# Reading a nanobody interface on aspartate racemase

The surface this nanobody covers is a patch of two helical stretches and a short loop, where nonpolar side chains lie among charged ones. It belongs to an aspartate racemase from Alteromonadales, and the sequence used may be just one domain of that protein. All structures and outcomes here come from computer prediction, so real binding may differ.

Target sequence: MRTRNTINFIIDKYKAAGATSIIPCNSVRFVSDFIGELPERWESYDRDKLIKAVREICELGVTKGKLKRKREKNSKGYIYLIIS

Starting nanobody: QVQLVESGGGLVQAGDSLRLSCAASGRTFKNELMGWFRQALGKEREFVAVIKRIDGSTYYTDSVKGRFTISRDNAKNTVYLQMNSLKPEDTAVYYCARQLFYNSGKPPDPKYIDYWGQGTQVTVSS

Co-folded model of the target and the binder:
Amino acid sequence: MRTRNTINFIIDKYKAAGATSIIPCNSVRFVSDFIGELPERWESYDRDKLIKAVREICELGVTKGKLKRKREKNSKGYIYLIIS
Amino acid sequence: QVQLVESGGGLVQAGDSLRLSCAASGRTFKNELMGWFRQALGKEREFVAVIKRIDGSTYYTDSVKGRFTISRDNAKNTVYLQMNSLKPEDTAVYYCARQLFYNSGKPPDPKYIDYWGQGTQVTVSS
Repeated sequence: MRTRNTINFIIDKYKAAGATSIIPCNSVRFVSDFIGELPERWESYDRDKLIKAVREICELGVTKGKLKRKREKNSKGYIYLIIS
Repeated sequence: QVQLVESGGGLVQAGDSLRLSCAASGRTFKNELMGWFRQALGKEREFVAVIKRIDGSTYYTDSVKGRFTISRDNAKNTVYLQMNSLKPEDTAVYYCARQLFYNSGKPPDPKYIDYWGQGTQVTVSS
């Protein structure tokens, strides 16, 4: 329940900022702007755990049809395209 | 926007003291780390001193231990670097640094710093 609400909430924050994709390893500063509106445990994460949490949310977003996974050449991870 | 405002740099003689200040705007984070890096002419930016918000623990590079003291005022969201017994080798641009989500057990690394100040010059003449 809260995870589903978290997916929509984060995607909506990115959309409101004009983003068309989410890149978890670049998400720290942006997520920090609204972390107080996320479940309390997010404020206790370290950097690696925060990035993993964003990646996990993005993977759930792919499963729910809200994001599309795109592999970057020579990248260790995915870019997540926002499906409008 | 989040800003770090440094002050306190200048030109001094060897053996003198200086105190740097860095005021941070914006909210605070439980696992945040603030501190100072420095960059001498022609060299890479290097770690100097950091202080963790959660428990106030401090960390110093070896060359400044016993001479530099980092502290913070949580009410003002400001960190200070007291630099005593300055040497010509301490000459550098000093950058305030803020890492919002510090990884416990890892040394401070410039590539994980989320916000940098504009830098303040410290020059120590012999």

Residues are numbered sequentially along each chain, without an antibody numbering scheme. At the start, the binder's CDR1 loop reaches target S32, I35 and E43 to Y45. Its CDR3 loop covers target V28, R29, S32, I35, D46 to D48 and L50. Each round mutates the baseline, meaning the best design so far, and is compared with it.

## Round 1: position 103

With N to D at position 103, in CDR3, the design scores below the baseline. The binder's N103 packs against target D46 and D48, hydrogen bonds to the backbone of R47 and D48, and also bonds to the D48 side chain. The mutant cannot be placed with confidence. Aspartate probably suffers from losing the amide's hydrogen bond donor and bringing negative charge near two target acids.

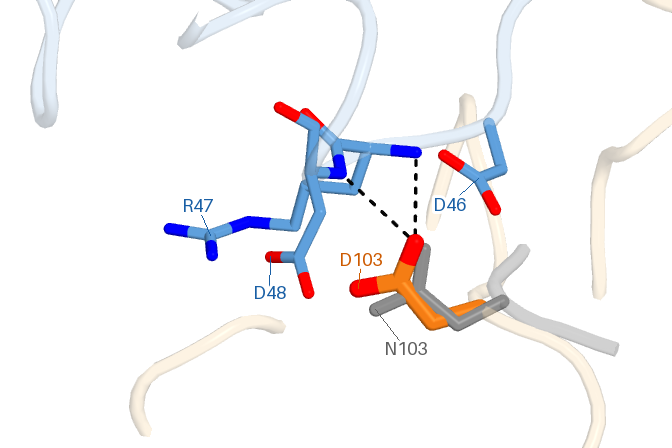
N to D at position 103 beside target D46, R47 and D48, with the old side chain gray, the new one orange and target residues blue. Here and below, any dashes link polar atoms that lie close in one sampled model; the text counts only contacts that most of the models share.

## Round 2: position 100

L to Y at position 100, also in CDR3, makes the modelled interaction weaker. The leucine only grazes target S32, and with tyrosine there is no reliable pose. So light a contact does not explain the loss, though leucine may help shape the loop.

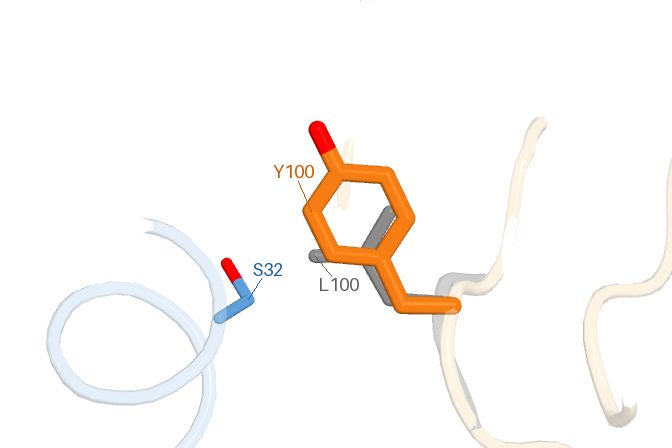
L to Y at position 100, near target S32.

## Round 3: positions 32 and 103

Combining E to D at position 32 with N to D at position 103 makes the modelled interface deteriorate sharply. The binder's E32, in CDR1, has no consistent contact with the target, while N103 bonds to target R47 and D48. The mutant's placement is uncertain. The drop exceeds that in round 1, suggesting that shortening E32 adds a cost the contacts do not reveal.

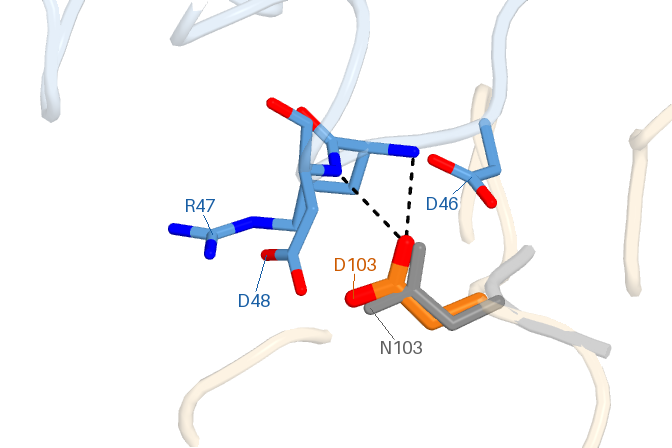
N to D at position 103, with target D46, R47 and D48.

## Round 4: position 115

After Y to Q at position 115, the design scores below the baseline. This CDR3 tyrosine rests against target R29, and the glutamine version has no dependable pose. An aromatic ring offers a broad face for arginine to lie on, which a flexible amide probably cannot replace.

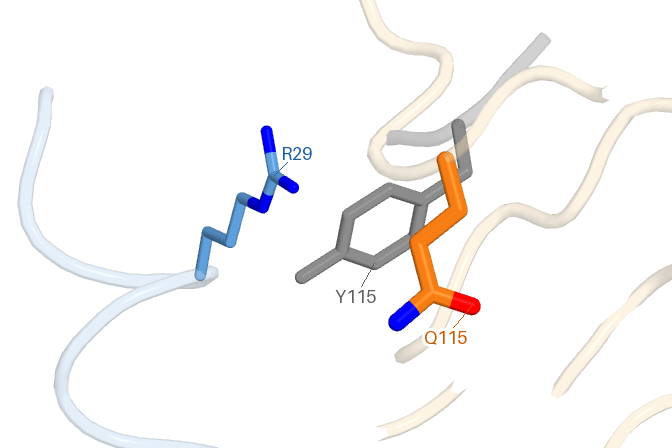
Y to Q at position 115, next to target R29.

## Round 5: position 31

N to K at position 31, in CDR1, improves the modelled interface. The asparagine hydrogen bonds to the backbone of target S44 and Y45, whereas lysine packs against Y45. Elsewhere, the binder's N103 stops packing on target D46. Lysine's long carbon chain may suit the tyrosine, and its charge may suit this acidic stretch, although no salt bridge appears in this model. K31 joins the baseline.

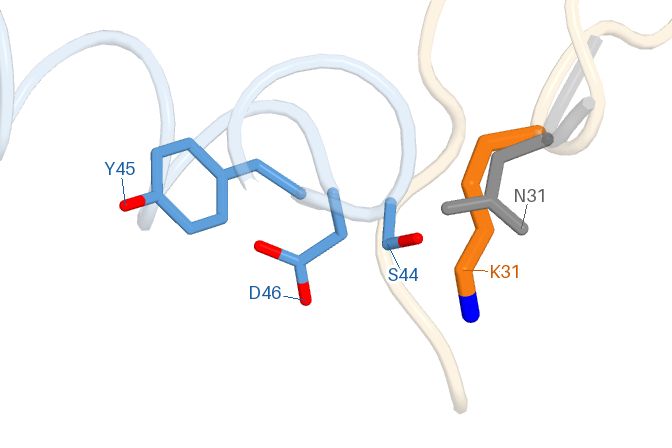
N to K at position 31, with target S44, Y45 and D46.

## Round 6: position 29

The modelled interaction gets much weaker with F to S at position 29. The binder's F29, in CDR1, lies against S32 and I35 on a target helix, and the serine mutant finds no clear placement. Serine is probably too small and polar to cover the isoleucine.

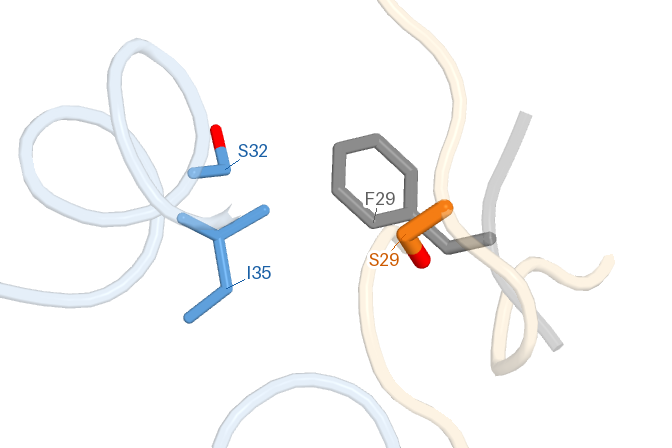
F to S at position 29, facing target S32 and I35.

## Round 7: positions 100 and 112

L to E at position 100, together with Y to L at position 112, scores far below the baseline. The binder's L100 brushes target R29 and S32, while Y112, also in CDR3, packs against target R47. No trustworthy pose emerges, so either mutation, or both, could be responsible.

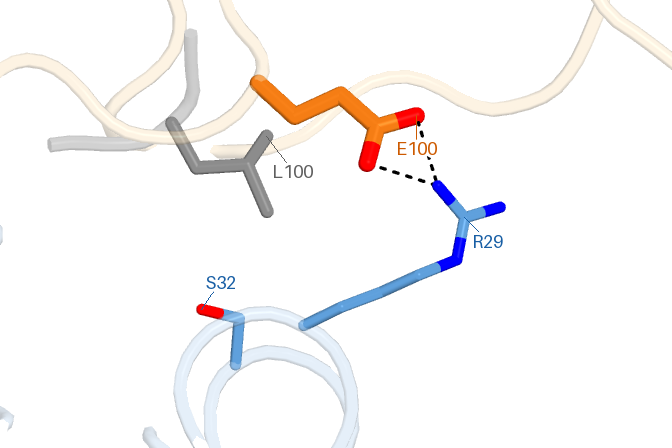
L to E at position 100, near target R29 and S32.

## Round 8: position 31

With K to Y at position 31, the modelled interface deteriorates. The lysine packs against target Y45, but the tyrosine mutant cannot be positioned reliably. Since lysine outperforms both asparagine and tyrosine, its positive charge or flexible reach may matter more than bulk.

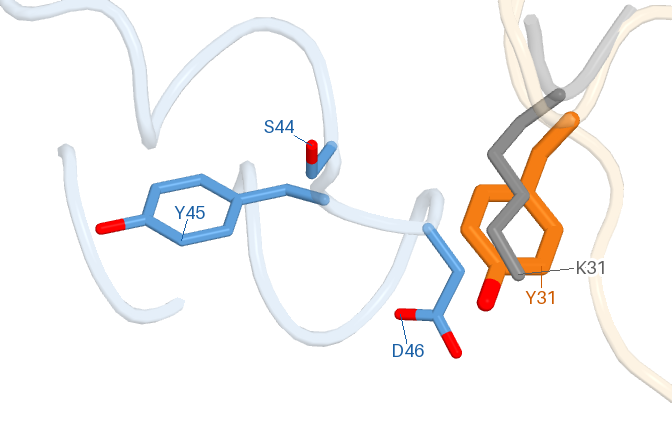
K to Y at position 31, beside target S44, Y45 and D46.

## Round 9: position 103

N to S at position 103 weakens the modelled interaction. The asparagine hydrogen bonds to the backbone of target R47 and D48, while serine makes only glancing contact with D46, R47 and D48. Serine can form hydrogen bonds too, but it seems too short to make these.

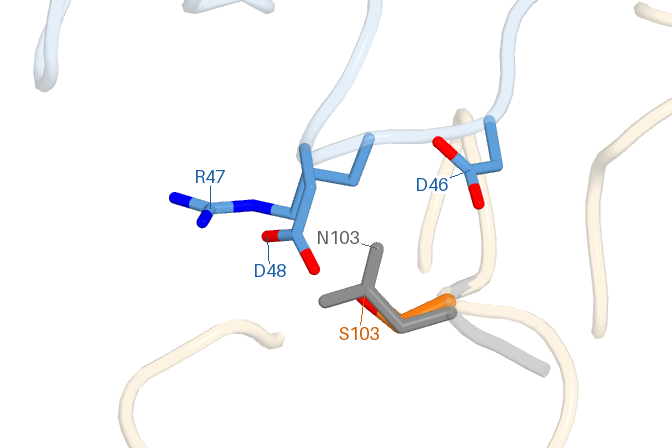
N to S at position 103, with target D46, R47 and D48.

## Round 10: positions 112 and 115

Pairing Y to S at position 112 with Y to K at position 115 makes the modelled interaction much weaker. These tyrosines pack against target R47 and R29 respectively, and the double mutant has no convincing pose. Lysine could be repelled by R29 and serine offers little packing surface, but their effects cannot be separated.

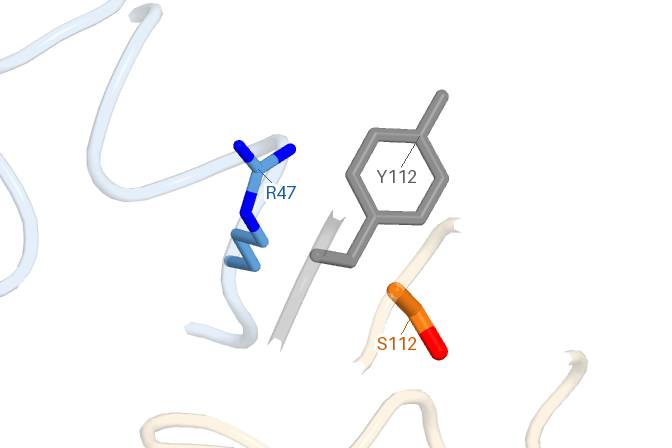
Y to S at position 112, next to target R47.

## Round 11: position 103

The design with N to I at position 103 scores below the baseline. Isoleucine packs against target R47 but cannot make asparagine's hydrogen bonds to the R47 and D48 backbone.

Other contacts rearrange. The binder's R27 trades its salt bridge with target E43 for a hydrogen bond to the D33 backbone. Target R47 gains a hydrogen bond from the backbone of binder Y112 and a salt bridge with binder D114. These apparently do not compensate, and taken with aspartate and serine, the result points to a need for asparagine's neutral amide.

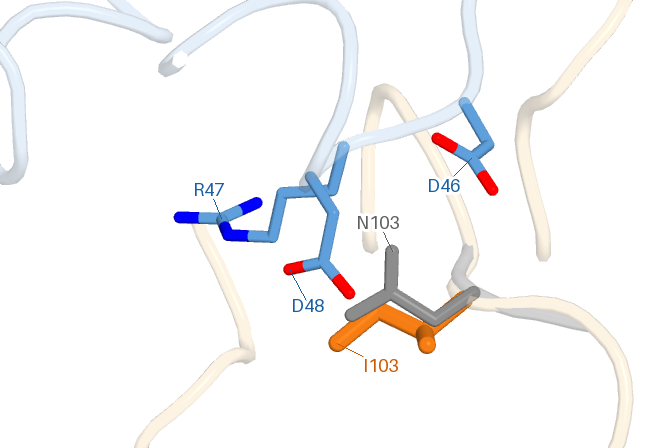
N to I at position 103, beside target D46, R47 and D48.

## Round 12: positions 100 and 115

When L to A at position 100 accompanies Y to H at position 115, the modelled interface deteriorates badly. The leucine lightly touches target R29 and S32, and the tyrosine packs on R29. With both side chains smaller, the pose is unresolved. Thinner cover around R29 is a possible cause, though neither mutation is tested alone.

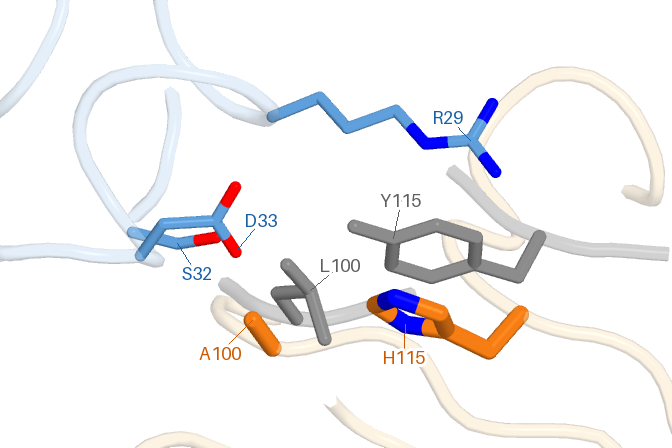
L to A at position 100 and Y to H at position 115, with target R29, S32 and D33.

## Round 13: position 114

D to F at position 114, in CDR3, scores far below the baseline. The aspartate packs against target R29 and hydrogen bonds to it through its own backbone. The phenylalanine mutant has no settled pose. A small acid plausibly suits a site near target arginines, where a large ring removes the favorable charge and may crowd the loop.

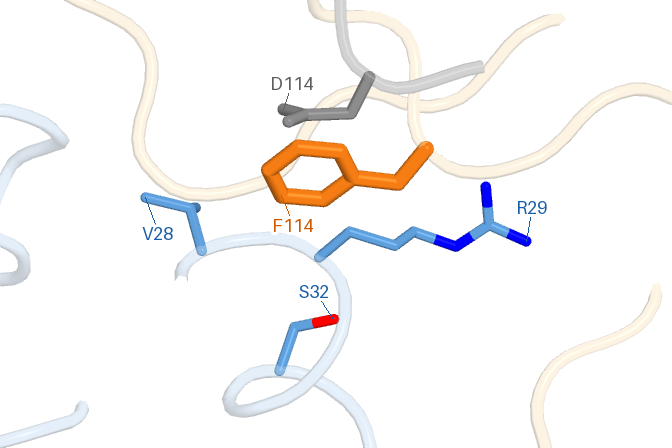
D to F at position 114, near target V28, R29 and S32.

## Round 14: position 112

Y to E at position 112 makes the modelled interaction stronger. Like the tyrosine, glutamate packs against target R47, and its backbone now hydrogen bonds to that residue. The binder's K31 also gains packing against target D46, and N103 against R47 and D48. Negative charge may suit the arginine, though E112 forms no salt bridge with it. E112 is carried forward.

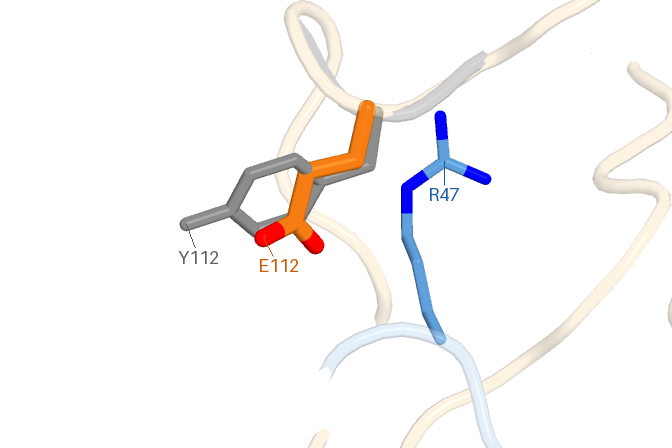
Y to E at position 112, beside target R47.

## Round 15: position 101

With F to Y at position 101, in CDR3, the design scores below the baseline. The phenylalanine packs among target V28, I35, R47 and L50. Tyrosine keeps all but V28 and adds a hydrogen bond from its backbone to R47, while binder Q99 also comes to rest against that arginine. The extra hydroxyl probably fits poorly in this largely nonpolar site.

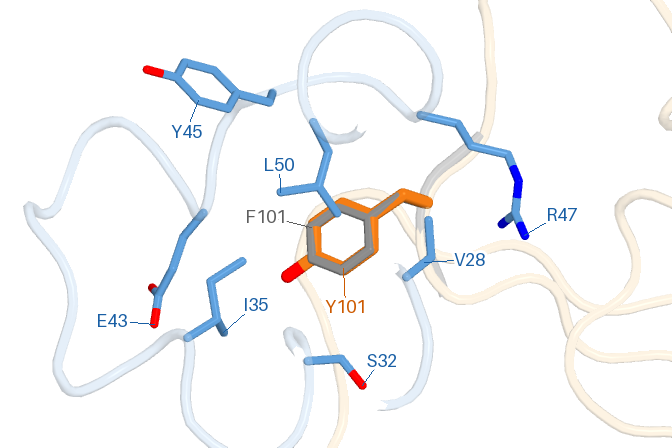
F to Y at position 101, among target residues including V28, I35, R47 and L50.

## Round 16: positions 29 and 102

The modelled interface improves with F to M at position 29 plus Y to F at position 102. Methionine preserves the packing on target S32 and I35, and phenylalanine, in CDR3, preserves a backbone-to-backbone hydrogen bond with target R47.

The contacts that change lie elsewhere in CDR1. Binder K30 gains a hydrogen bond to target S44. Binder K31 bonds to the S44 backbone and exchanges its packing on D46 for a salt bridge, while binder R27 loses its salt bridge with target E43. The loop may be settling differently, but neither mutation can be credited alone. Both enter the baseline.

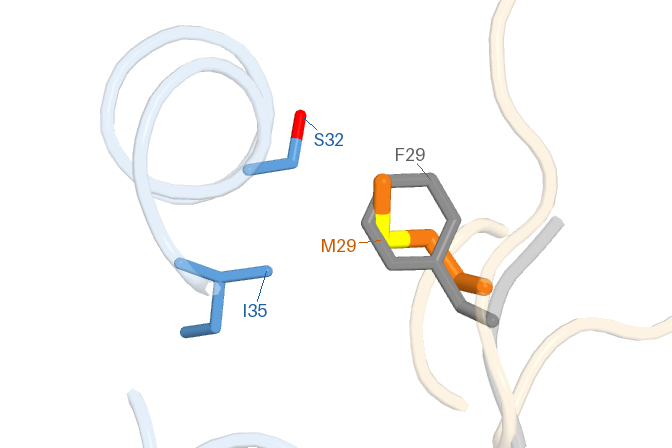
F to M at position 29, facing target S32 and I35.

## Round 17: position 102

F to D at position 102 leaves the modelled interaction far weaker. The backbone hydrogen bond to target R47 disappears, and aspartate only skims D46 and R47. Binder K30 loses its bond to target S44, K31 its salt bridge with D46, and F101 its packing on E43. A ring, whether tyrosine or phenylalanine, may hold the backbone in position, and an acid may also be unwelcome near target D46.

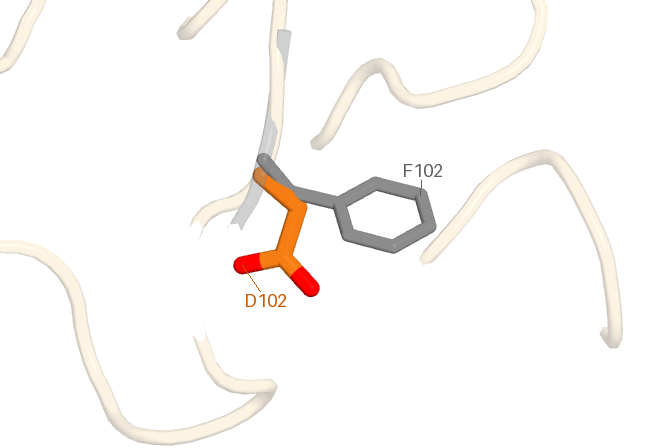
F to D at position 102, with no target residue close enough to be drawn.

## Round 18: positions 27 and 101

Together, R to L at position 27 and F to Y at position 101 score far below the baseline. Binder R27, in CDR1, hydrogen bonds to the backbone of target D33, and F101 packs against target V28, I35, E43, R47 and L50. The mutant's position on the target is unclear. Tyrosine was unfavorable alone on an earlier baseline, and losing arginine's hydrogen bonding may add to that cost.

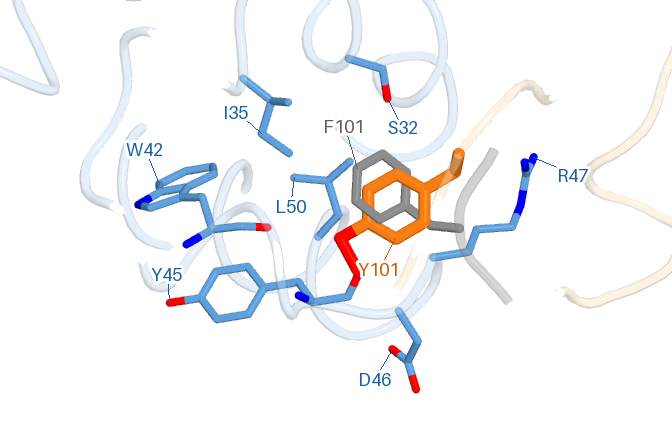
F to Y at position 101, with target residues including S32, I35, R47 and L50.

## Round 19: position 115

With Y to R at position 115, the modelled interface deteriorates steeply. Where tyrosine packs on target R29, arginine puts like charges close together, although it also forms a salt bridge with target D33. The pose shifts: binder R27 picks up contacts with target G36 and E43, while K31 loses its hold on S44 and D46. Repulsion may contribute, but neutral glutamine also scored lower, so the tyrosine ring itself probably matters.

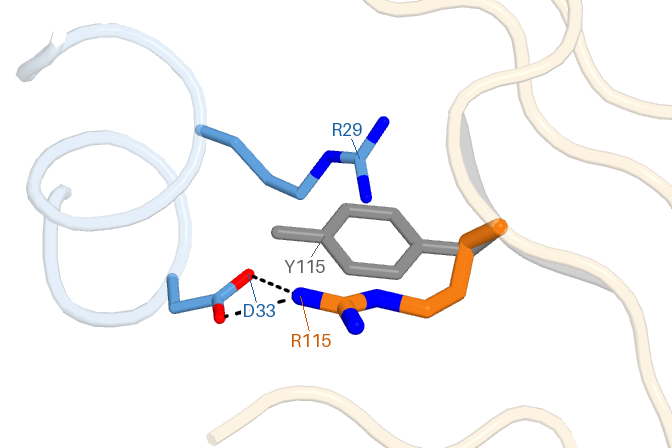
Y to R at position 115 near target R29 and D33, with the old binder laid onto the new pose.

## What the target wants

The best design is the baseline from round 16. It carries F to M at position 29, N to K at position 31, Y to F at position 102 and Y to E at position 112. It scores far above the starting nanobody, and its interface is predicted with moderate confidence.

Final nanobody: QVQLVESGGGLVQAGDSLRLSCAASGRTMKKELMGWFRQALGKEREFVAVIKRIDGSTYYTDSVKGRFTISRDNAKNTVYLQMNSLKPEDTAVYYCARQLFFNSGKPPDPKEIDYWGQGTQVTVSS

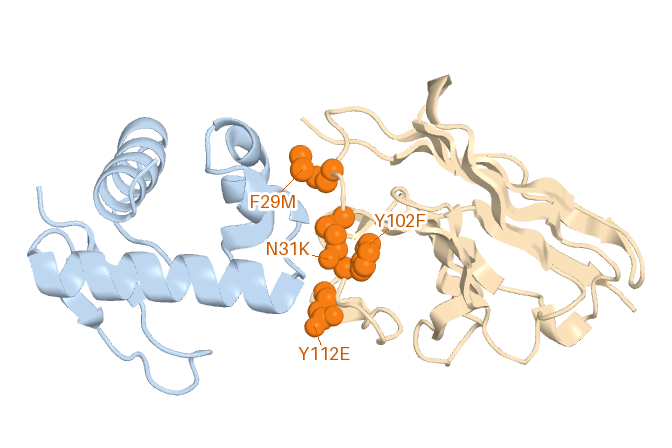
The final complex, with the target pale blue, the binder pale orange and side chains that differ from the start as orange spheres.

The predictions favor nonpolar cover for the target's V28, I35 and L50. That means phenylalanine at binder position 101, without an added hydroxyl, and a sizeable nonpolar residue such as methionine or phenylalanine at 29.

Along the target's S44 to D48 stretch, they favor lysine at binder position 31, which pairs with D46 in the final model, and asparagine at 103 to hydrogen bond with the backbone. Binder K30 and S104 add bonds to target S44 and D46, though neither was mutated. An aromatic residue at 102 appears to support its backbone bond to target R47.

Around the target's arginines, the models prefer glutamate at binder position 112 beside R47, aspartate at 114 contacting both R29 and R47, and tyrosine at 115 against R29. L100 also packs on R29 in the final model and is best kept, as are R27 and E32, though those two were only changed alongside other mutations.

The predictions argue against acids at binder positions 102 and 103, positive charge at 115, serine at 29 and bulky rings at 31, 100 or 114.